The target is threonylcarbamoyl-AMP synthase from a Myxococcales bacterium.

Target sequence: MYLDMDPDYPEVWRMGEIARLVEKGAVGVIPTDTVYAFVCDCTSKKAIERIYGLKNLDPKKPLSMICKDISEVSRWTRGFPHNWFRTMRRCLPGPYTFIVSANQQTPRIMLKKRREIGVRIPDDLICQALLEELDRPLLCSSVRTPEDSFWNDPAKISESFGNRLDFVVDGGERFADPSTVINLTGGDAEIIRRGKGSTDLFE

Starting binder: MTIKEVIKEMYETGNKDYFQAYKDYAKEVKESGKYSPKEEKEIFLDALEMISQYQYARENGDEERIKELIK

Backbone model:
């Protein structure tokens, strides 16, 4: 399914259809406030394995979740030391991935024994509309190619991956840097990647 | 009840249902009718922050921090 979507006025009915596919284990691509991302139900082991295969990922590498708000982040994590919660409120929605500790009350969202996850709340209306139709986060991973020309054009992403994707939501081209990655699991903030988001609050 | 009283009760009873405690508190605040939607949003975010800090301290055995939070 290739779905052309106005990024400023997402069609709620259509996002509901995508949400129902996701709940059935579909794997697809959506826009974010940075780059396009592979997404699936964070509780579907089979769908997560498909994303690993699409990207040839190290299964021990932390994965990321797209959450609808900070309340949902809190639901799936082991809390935060210091004022990192307040700092995350200042950065999110926005182009950040925070690496945090997952909690034991969360359904298994990891294929391996890692209990660290990246969390995102993208400043993107299509992402927000999809998450409003779901009762859980999306698992996500950025769409990259060696040429980088494919991850900004959803039509080329669709051509490149073909029927290995169940859907592609076309929210227009995305020409942004990837997210800024901050690790909060060690007590102090550690800048892992300097991307689209300013690092001023972490220096 | 204040959010500090909620956290103190969680500590004294050994209750580890952190997110449920937040939801119950938020429901009580909303049902009180005392606050505007803007005021409610700030109260809810502050409550989440405090429960998050308590959860972290509790899960890491940081008793000194727990005592500070429930003071």
């Amino acid at each position: 399914m290739y779905l052309d979507m106005d990024p400023d006025y997402p069609e709620v009915w259509r996002m509901g259809e995508i949400a129902r596919l996701v709940e059935k284990g579909a794997v697809g691509v959506i826009p974010t406030d940075t780059v396009y991302a592979f997404v699936c139900d964070c509780t579907s082991k089979k769908a997560i394995e498909r994303i690993y295969g699409l990207k040839n990922l190290d299964p021990k590498k932390p994965l990321s979740m797209i959450c609808k708000d900070i309340s949902e982040v809190s639901r799936w994590t082991r809390g935060f030391p210091h004022n990192w919660f307040r700092t995350m409120r200042r950065c999110l929605p926005g182009p950040y991935t925070f690496i945090v500790s997952a909690n034991q009350q969360t359904p298994r969202i990891m294929l391996k024994k890692r209990r660290e996850i990246g969390v995102r709340i993208p400043d993107d209306l299509i992402c927000q509309a999809l998450l409003e139709e779901l009762d859980r986060p999306l698992l996500c991973s950025s769409v990259r190619t060696p040429e980088d020309s494919f991850w900004n054009d959803p039509a080329k992403i669709s051509e490149s991956f073909g029927n290995r994707l169940d859907f592609v939501v076309d929210g227009g081209e995305r020409f942004a840097d990837p997210s800024t990655v901050i690790n909060l699991t060690g007590g102090d903030a550690e800048i892992i990647r300097r991307g689209k988001g300013s690092t001023d609050l972490f220096e | 009840m204040t959010i500090k009283e909620v956290i103190k009760e969680m500590y004294e009873t050994g209750n580890k249902d952190y997110f449920q405690a937040y939801k119950d508190y938020a429901k009580e605040v909303k049902e009180s009718g005392k606050y505007s939607p803007k005021e409610e949003k700030e109260i809810f975010l502050d409550a989440l922050e405090m429960i998050s800090q308590y959860q972290y301290a509790r899960e890491n055995g940081d008793e000194e921090r727990i005592k500070e939070l429930i003071k």

Every structure here, and every gain, loss or tie in binding, is computed rather than measured.

## Trial 1: Positions 19 and 49

Problem: The starting binder is our first reference, the design to beat. Is it predicted to hold on as well after mutating phenylalanine 19 to glutamate and glutamate 49 to tyrosine?

Solution: No, far less well, and it has no reliable bound position. In the reference, Phe19 rests against target Arg75, while Glu49 forms a salt bridge with target Arg86. Disrupting either could be responsible.

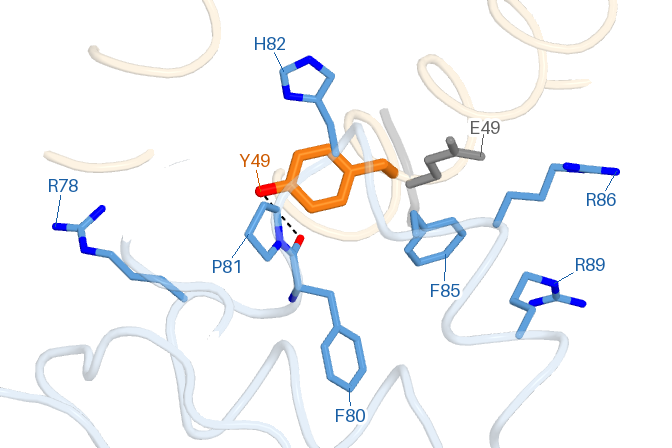
Glutamate 49 to tyrosine, with the old side chain gray, the new one orange, and target residues, including Phe85, Arg86 and Arg89, blue. The close-ups each come from a single predicted structure, whose polar contacts are dashed; the text goes by what most predictions agree on, which may be fewer bonds.

## Trial 2: Positions 16 and 54

Problem: Is mutating lysine 16 to threonine and tyrosine 54 to phenylalanine a predicted upgrade or downgrade?

Solution: An upgrade, and both mutations enter the reference. Neither position, in a loop and helix 3 respectively, touches the target steadily before or after. Binder Ser52 and Gln55 even lose hydrogen bonds to the target's backbone, so the contacts don't explain the gain.

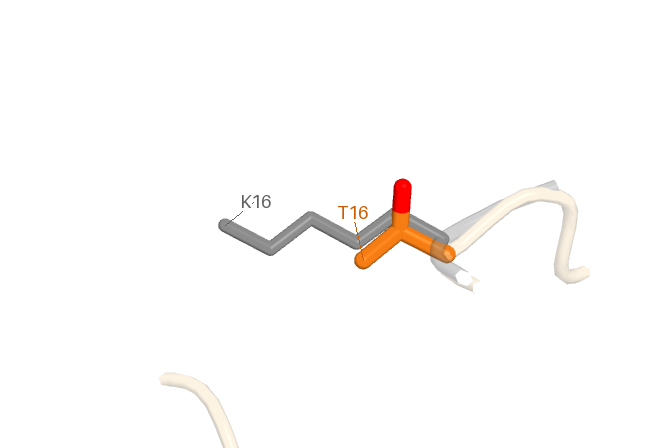
Lysine 16 to threonine, with no target residue near enough to show.

## Trial 3: Positions 48 and 59

Problem: Is predicted binding lost with leucine 48 to valine and glutamate 59 to leucine?

Solution: Yes, it declines sharply, and no convincing complex forms. Valine may be too short to reach target Ser71 and Phe85 as Leu48 does, and leucine cannot replace Glu59's salt bridge with target Arg78. The effects can't be separated here.

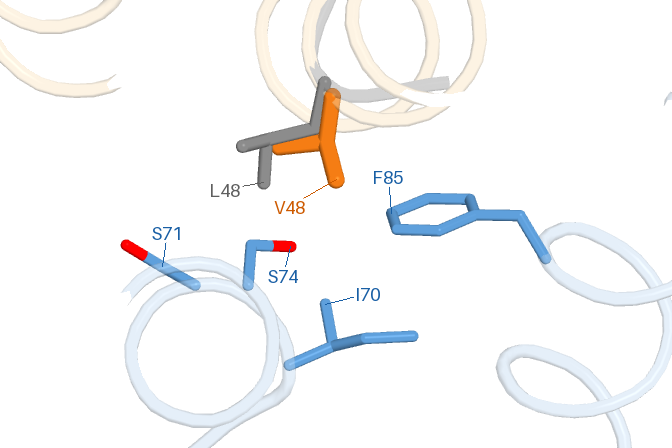
Leucine 48 to valine, overlaid on the reference pose beside target Ile70, Ser71, Ser74 and Phe85.

## Trial 4: Positions 19 and 59

Problem: With phenylalanine 19 to tryptophan and glutamate 59 to aspartate, is the binder expected to hold on as well?

Solution: Yes, and even better, so both are kept. The larger ring of Trp19 retains target Arg75 and also reaches Ser71. Asp59 preserves the salt bridge to target Arg78, though binder Glu49 loses one it has in the reference with target Arg89. This trial alone can't assign the credit.

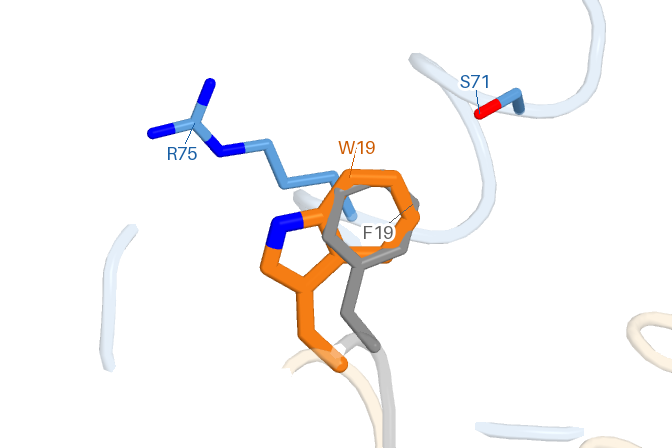
Phenylalanine 19 to tryptophan, beside target Ser71 and Arg75.

## Trial 5: Position 59

Problem: For modelled binding, is reverting aspartate 59 to glutamate a step up or down?

Solution: A step down, so Asp59 stays. Both acids pair with target Arg78, leaving no obvious difference in contacts. Aspartate is one carbon shorter and may hold its charge in a better position.

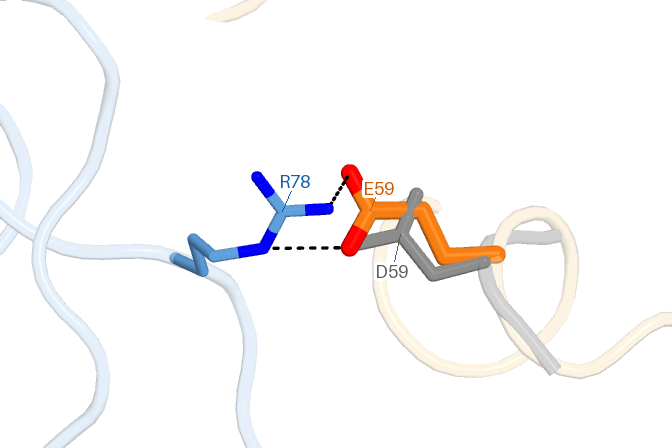
Aspartate 59 to glutamate, beside target Arg78.

## Trial 6: Position 45

Problem: Does leucine 45 to tyrosine cost any predicted binding?

Solution: No, it's roughly preserved, and the reference keeps Leu45. Leucine lies against target Arg89, while tyrosine touches both Arg89 and Ile70. There seems to be room for a ring, but little reward.

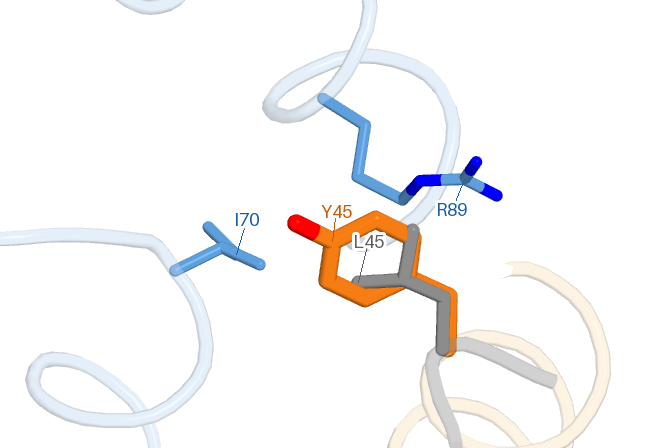
Leucine 45 to tyrosine, with target Ile70 and Arg89.

## Trial 7: Positions 48 and 59

Problem: Does the modelled grip survive leucine 48 to phenylalanine and aspartate 59 to tyrosine?

Solution: No, it is much weaker, and the binder's placement becomes uncertain. Tyrosine lacks the charge that pairs Asp59 with target Arg78. A rigid ring may also fit poorly where Leu48 meets target Phe85.

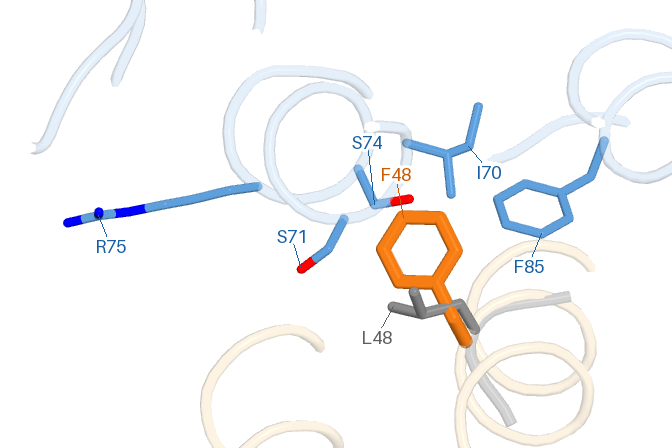
Leucine 48 to phenylalanine, overlaid on the reference pose near target Ser71, Ser74 and Phe85.

## Trial 8: Position 44

Problem: Is phenylalanine 44 to serine an upgrade or a downgrade for computed binding?

Solution: An upgrade, and Ser44 joins the reference. Neither side chain makes lasting contact with the target, but other positions shift. Binder Tyr22, Leu45 and Leu48 gain packing against target Ser71, Ile70 and Ser74 respectively, while binder Gln55 lets go of target Gly79. Removing the bulky ring may let the binder settle differently against that target helix.

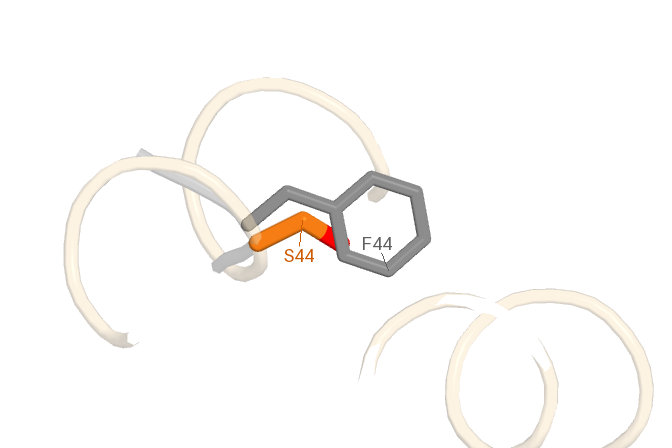
Phenylalanine 44 to serine, with no target residue close enough to draw.

## Trial 9: Position 49

Problem: Is predicted binding lost with glutamate 49 to methionine?

Solution: Yes, it falls steeply. Methionine touches target His82 and Phe85 but gives up glutamate's packing and salt bridge with Arg86. Binder Gln53 also loses its hydrogen bond to the backbone of target His82. Greasy contact appears a poor substitute for these polar links.

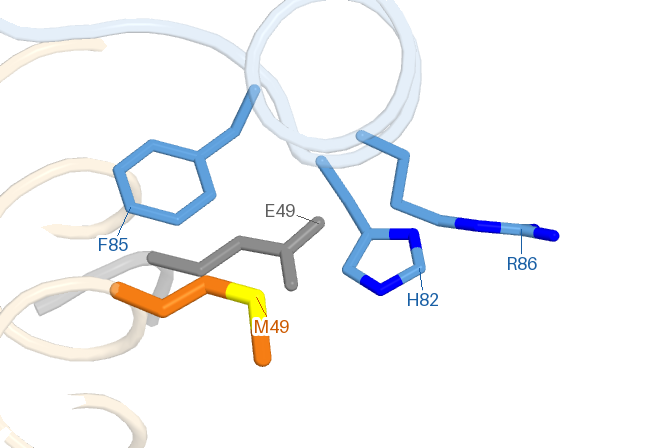
Glutamate 49 to methionine, with target His82, Phe85 and Arg86.

## Trial 10: Position 53

Problem: With glutamine 53 to leucine, is the binder predicted to hold on as before?

Solution: No, far less well, with no dependable binding mode. Gln53 hydrogen-bonds to the backbone of target His82, in a loop. Leucine's side chain cannot, which plausibly explains the drop.

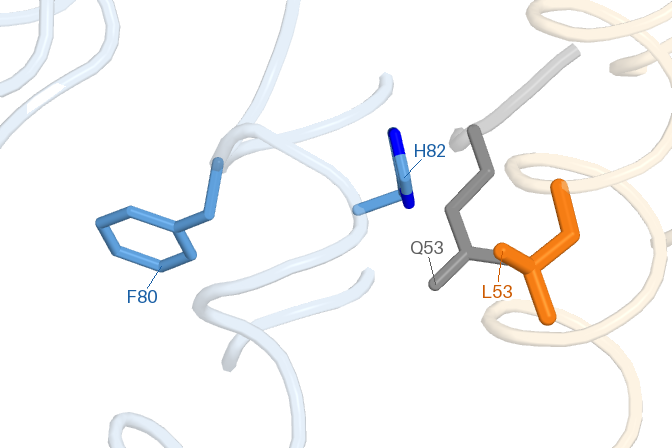
Glutamine 53 to leucine, near target Phe80 and His82.

## Trial 11: Positions 42 and 49

Problem: Do glutamate 42 to leucine and glutamate 49 to glutamine make a predicted upgrade or downgrade?

Solution: A large downgrade, leaving no trustworthy complex to inspect. In the reference, these glutamates pair with target Arg89 and Arg86 respectively. Removing both charges probably undermines the attraction to that helix, though each mutation's share is unknown.

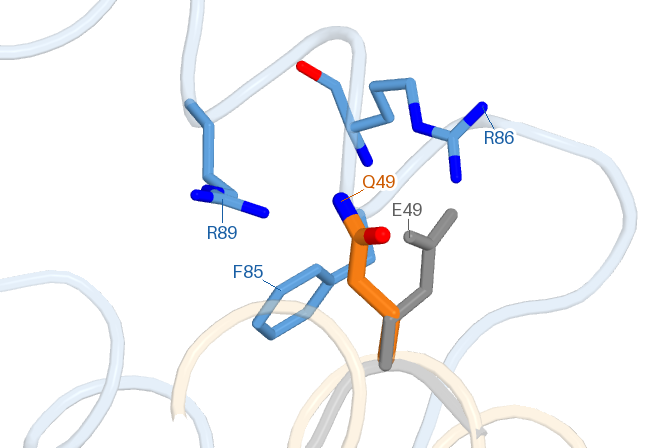
Glutamate 49 to glutamine, overlaid on the reference pose beside target Phe85, Arg86 and Arg89.

## Trial 12: Position 49

Problem: Does computed binding suffer with glutamate 49 to histidine?

Solution: Yes, it declines. Histidine still sits against target Phe85 and Arg86, but a hydrogen bond to Arg86 replaces the salt bridge. Binder Gln55 regains contact with target Gly79. Keeping a polar link to the arginine may be why histidine costs less than methionine.

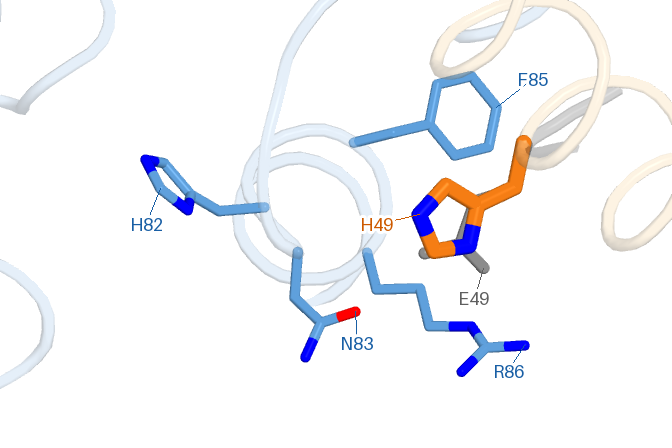
Glutamate 49 to histidine, among target His82, Asn83, Phe85 and Arg86.

## Trial 13: Positions 49 and 55

Problem: After glutamate 49 to isoleucine and glutamine 55 to asparagine, is the expected hold as firm?

Solution: No, it is far weaker. Ile49 touches target Asn83 and Arg86 without a salt bridge, and the shorter Asn55 only grazes target Arg78, which Gln55 leans on. Binder Asp46 and Gln53 also lose their polar links to target Arg89 and His82. New hydrogen bonds from binder Tyr18 to the backbone of target Ser74 and Arg75 apparently can't compensate.

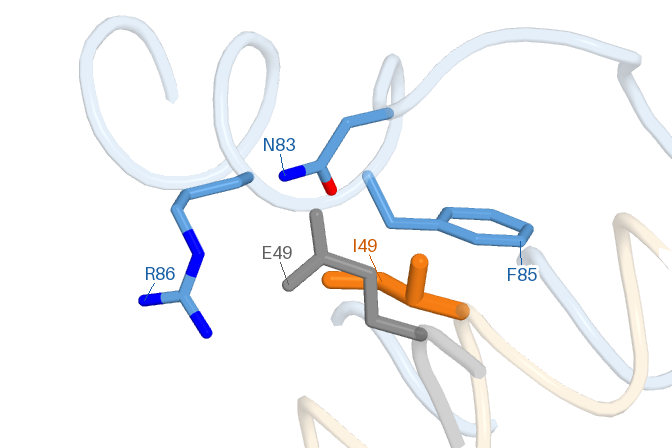
Glutamate 49 to isoleucine, with target Asn83, Phe85 and Arg86.

## Trial 14: Position 45

Problem: Is leucine 45 to arginine a step up or down for predicted binding?

Solution: A big step down, and the binder can't be placed reliably. Leu45 nestles against target Ile70 and Arg89. Arginine would bring positive charge beside a hydrophobic residue and a like charge, a likely mismatch that the tolerated tyrosine avoids.

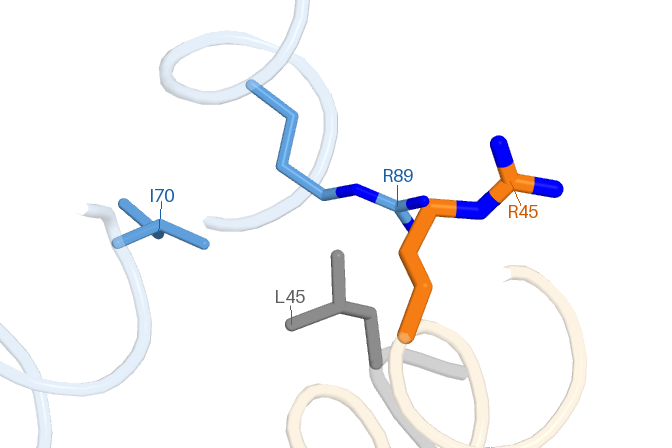
Leucine 45 to arginine, overlaid on the reference pose beside target Ile70 and Arg89.

## Trial 15: Position 48

Problem: Is modelled binding lost with leucine 48 to tryptophan?

Solution: Yes, it drops heavily, and no clear docking emerges. Leu48 fits against target Ser71, Ser74 and Phe85, a space that is probably too tight for tryptophan's double ring.

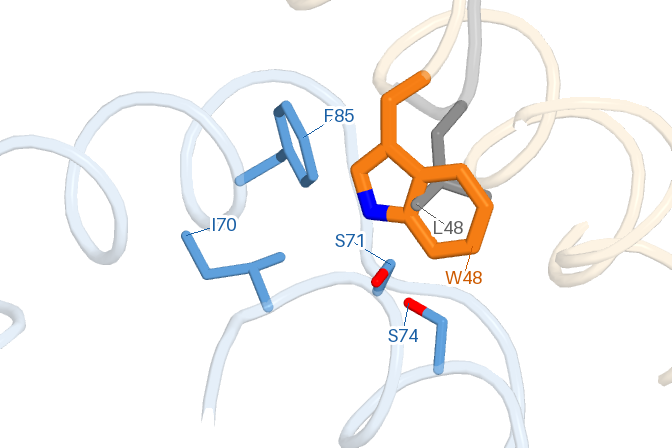
Leucine 48 to tryptophan, with target Ile70, Ser71, Ser74 and Phe85.

## The resulting design

The best design comes from trial 8 and is predicted to bind far better than the start. It carries lysine 16 to threonine, phenylalanine 19 to tryptophan, phenylalanine 44 to serine, tyrosine 54 to phenylalanine and glutamate 59 to aspartate.

Final binder: MTIKEVIKEMYETGNTDYWQAYKDYAKEVKESGKYSPKEEKEISLDALEMISQFQYARDNGDEERIKELIK

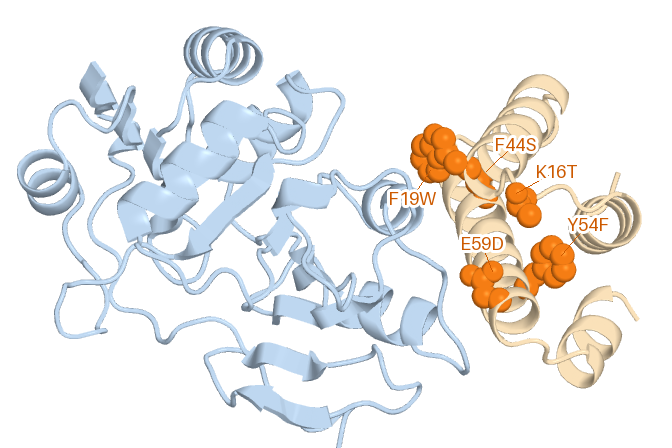
The final complex, with the target pale blue, the binder pale orange and the mutated side chains as orange spheres.

## What this target wants

The predictions favor acids along binder helix 3 facing the target's arginines: Glu42 and Asp46 for Arg89, Glu49 for Arg86, and Asp59 for Arg78. Every variant that replaces Glu49 fares worse, and at position 59 aspartate beats glutamate.

Against the target helix spanning Ile70 to Arg75, they favor hydrophobic side chains. Binder Trp19 and Tyr22 supply aromatic packing, though neither is tested alone. Position 45 accepts leucine or tyrosine. Position 48 does best with leucine, although only tryptophan is tried there by itself.

Along the target loop from Arg78 to His82, the favored design uses Ser52 and Gln53 for hydrogen bonds to the backbone, and Gln55 and Tyr56 for packing. Away from direct contact, it benefits from serine at 44 and from Thr16 and Phe54 taken together.

The predictions argue against removing the charge at binder position 49, adding a positive one at 45, crowding 48, or making 53 hydrophobic.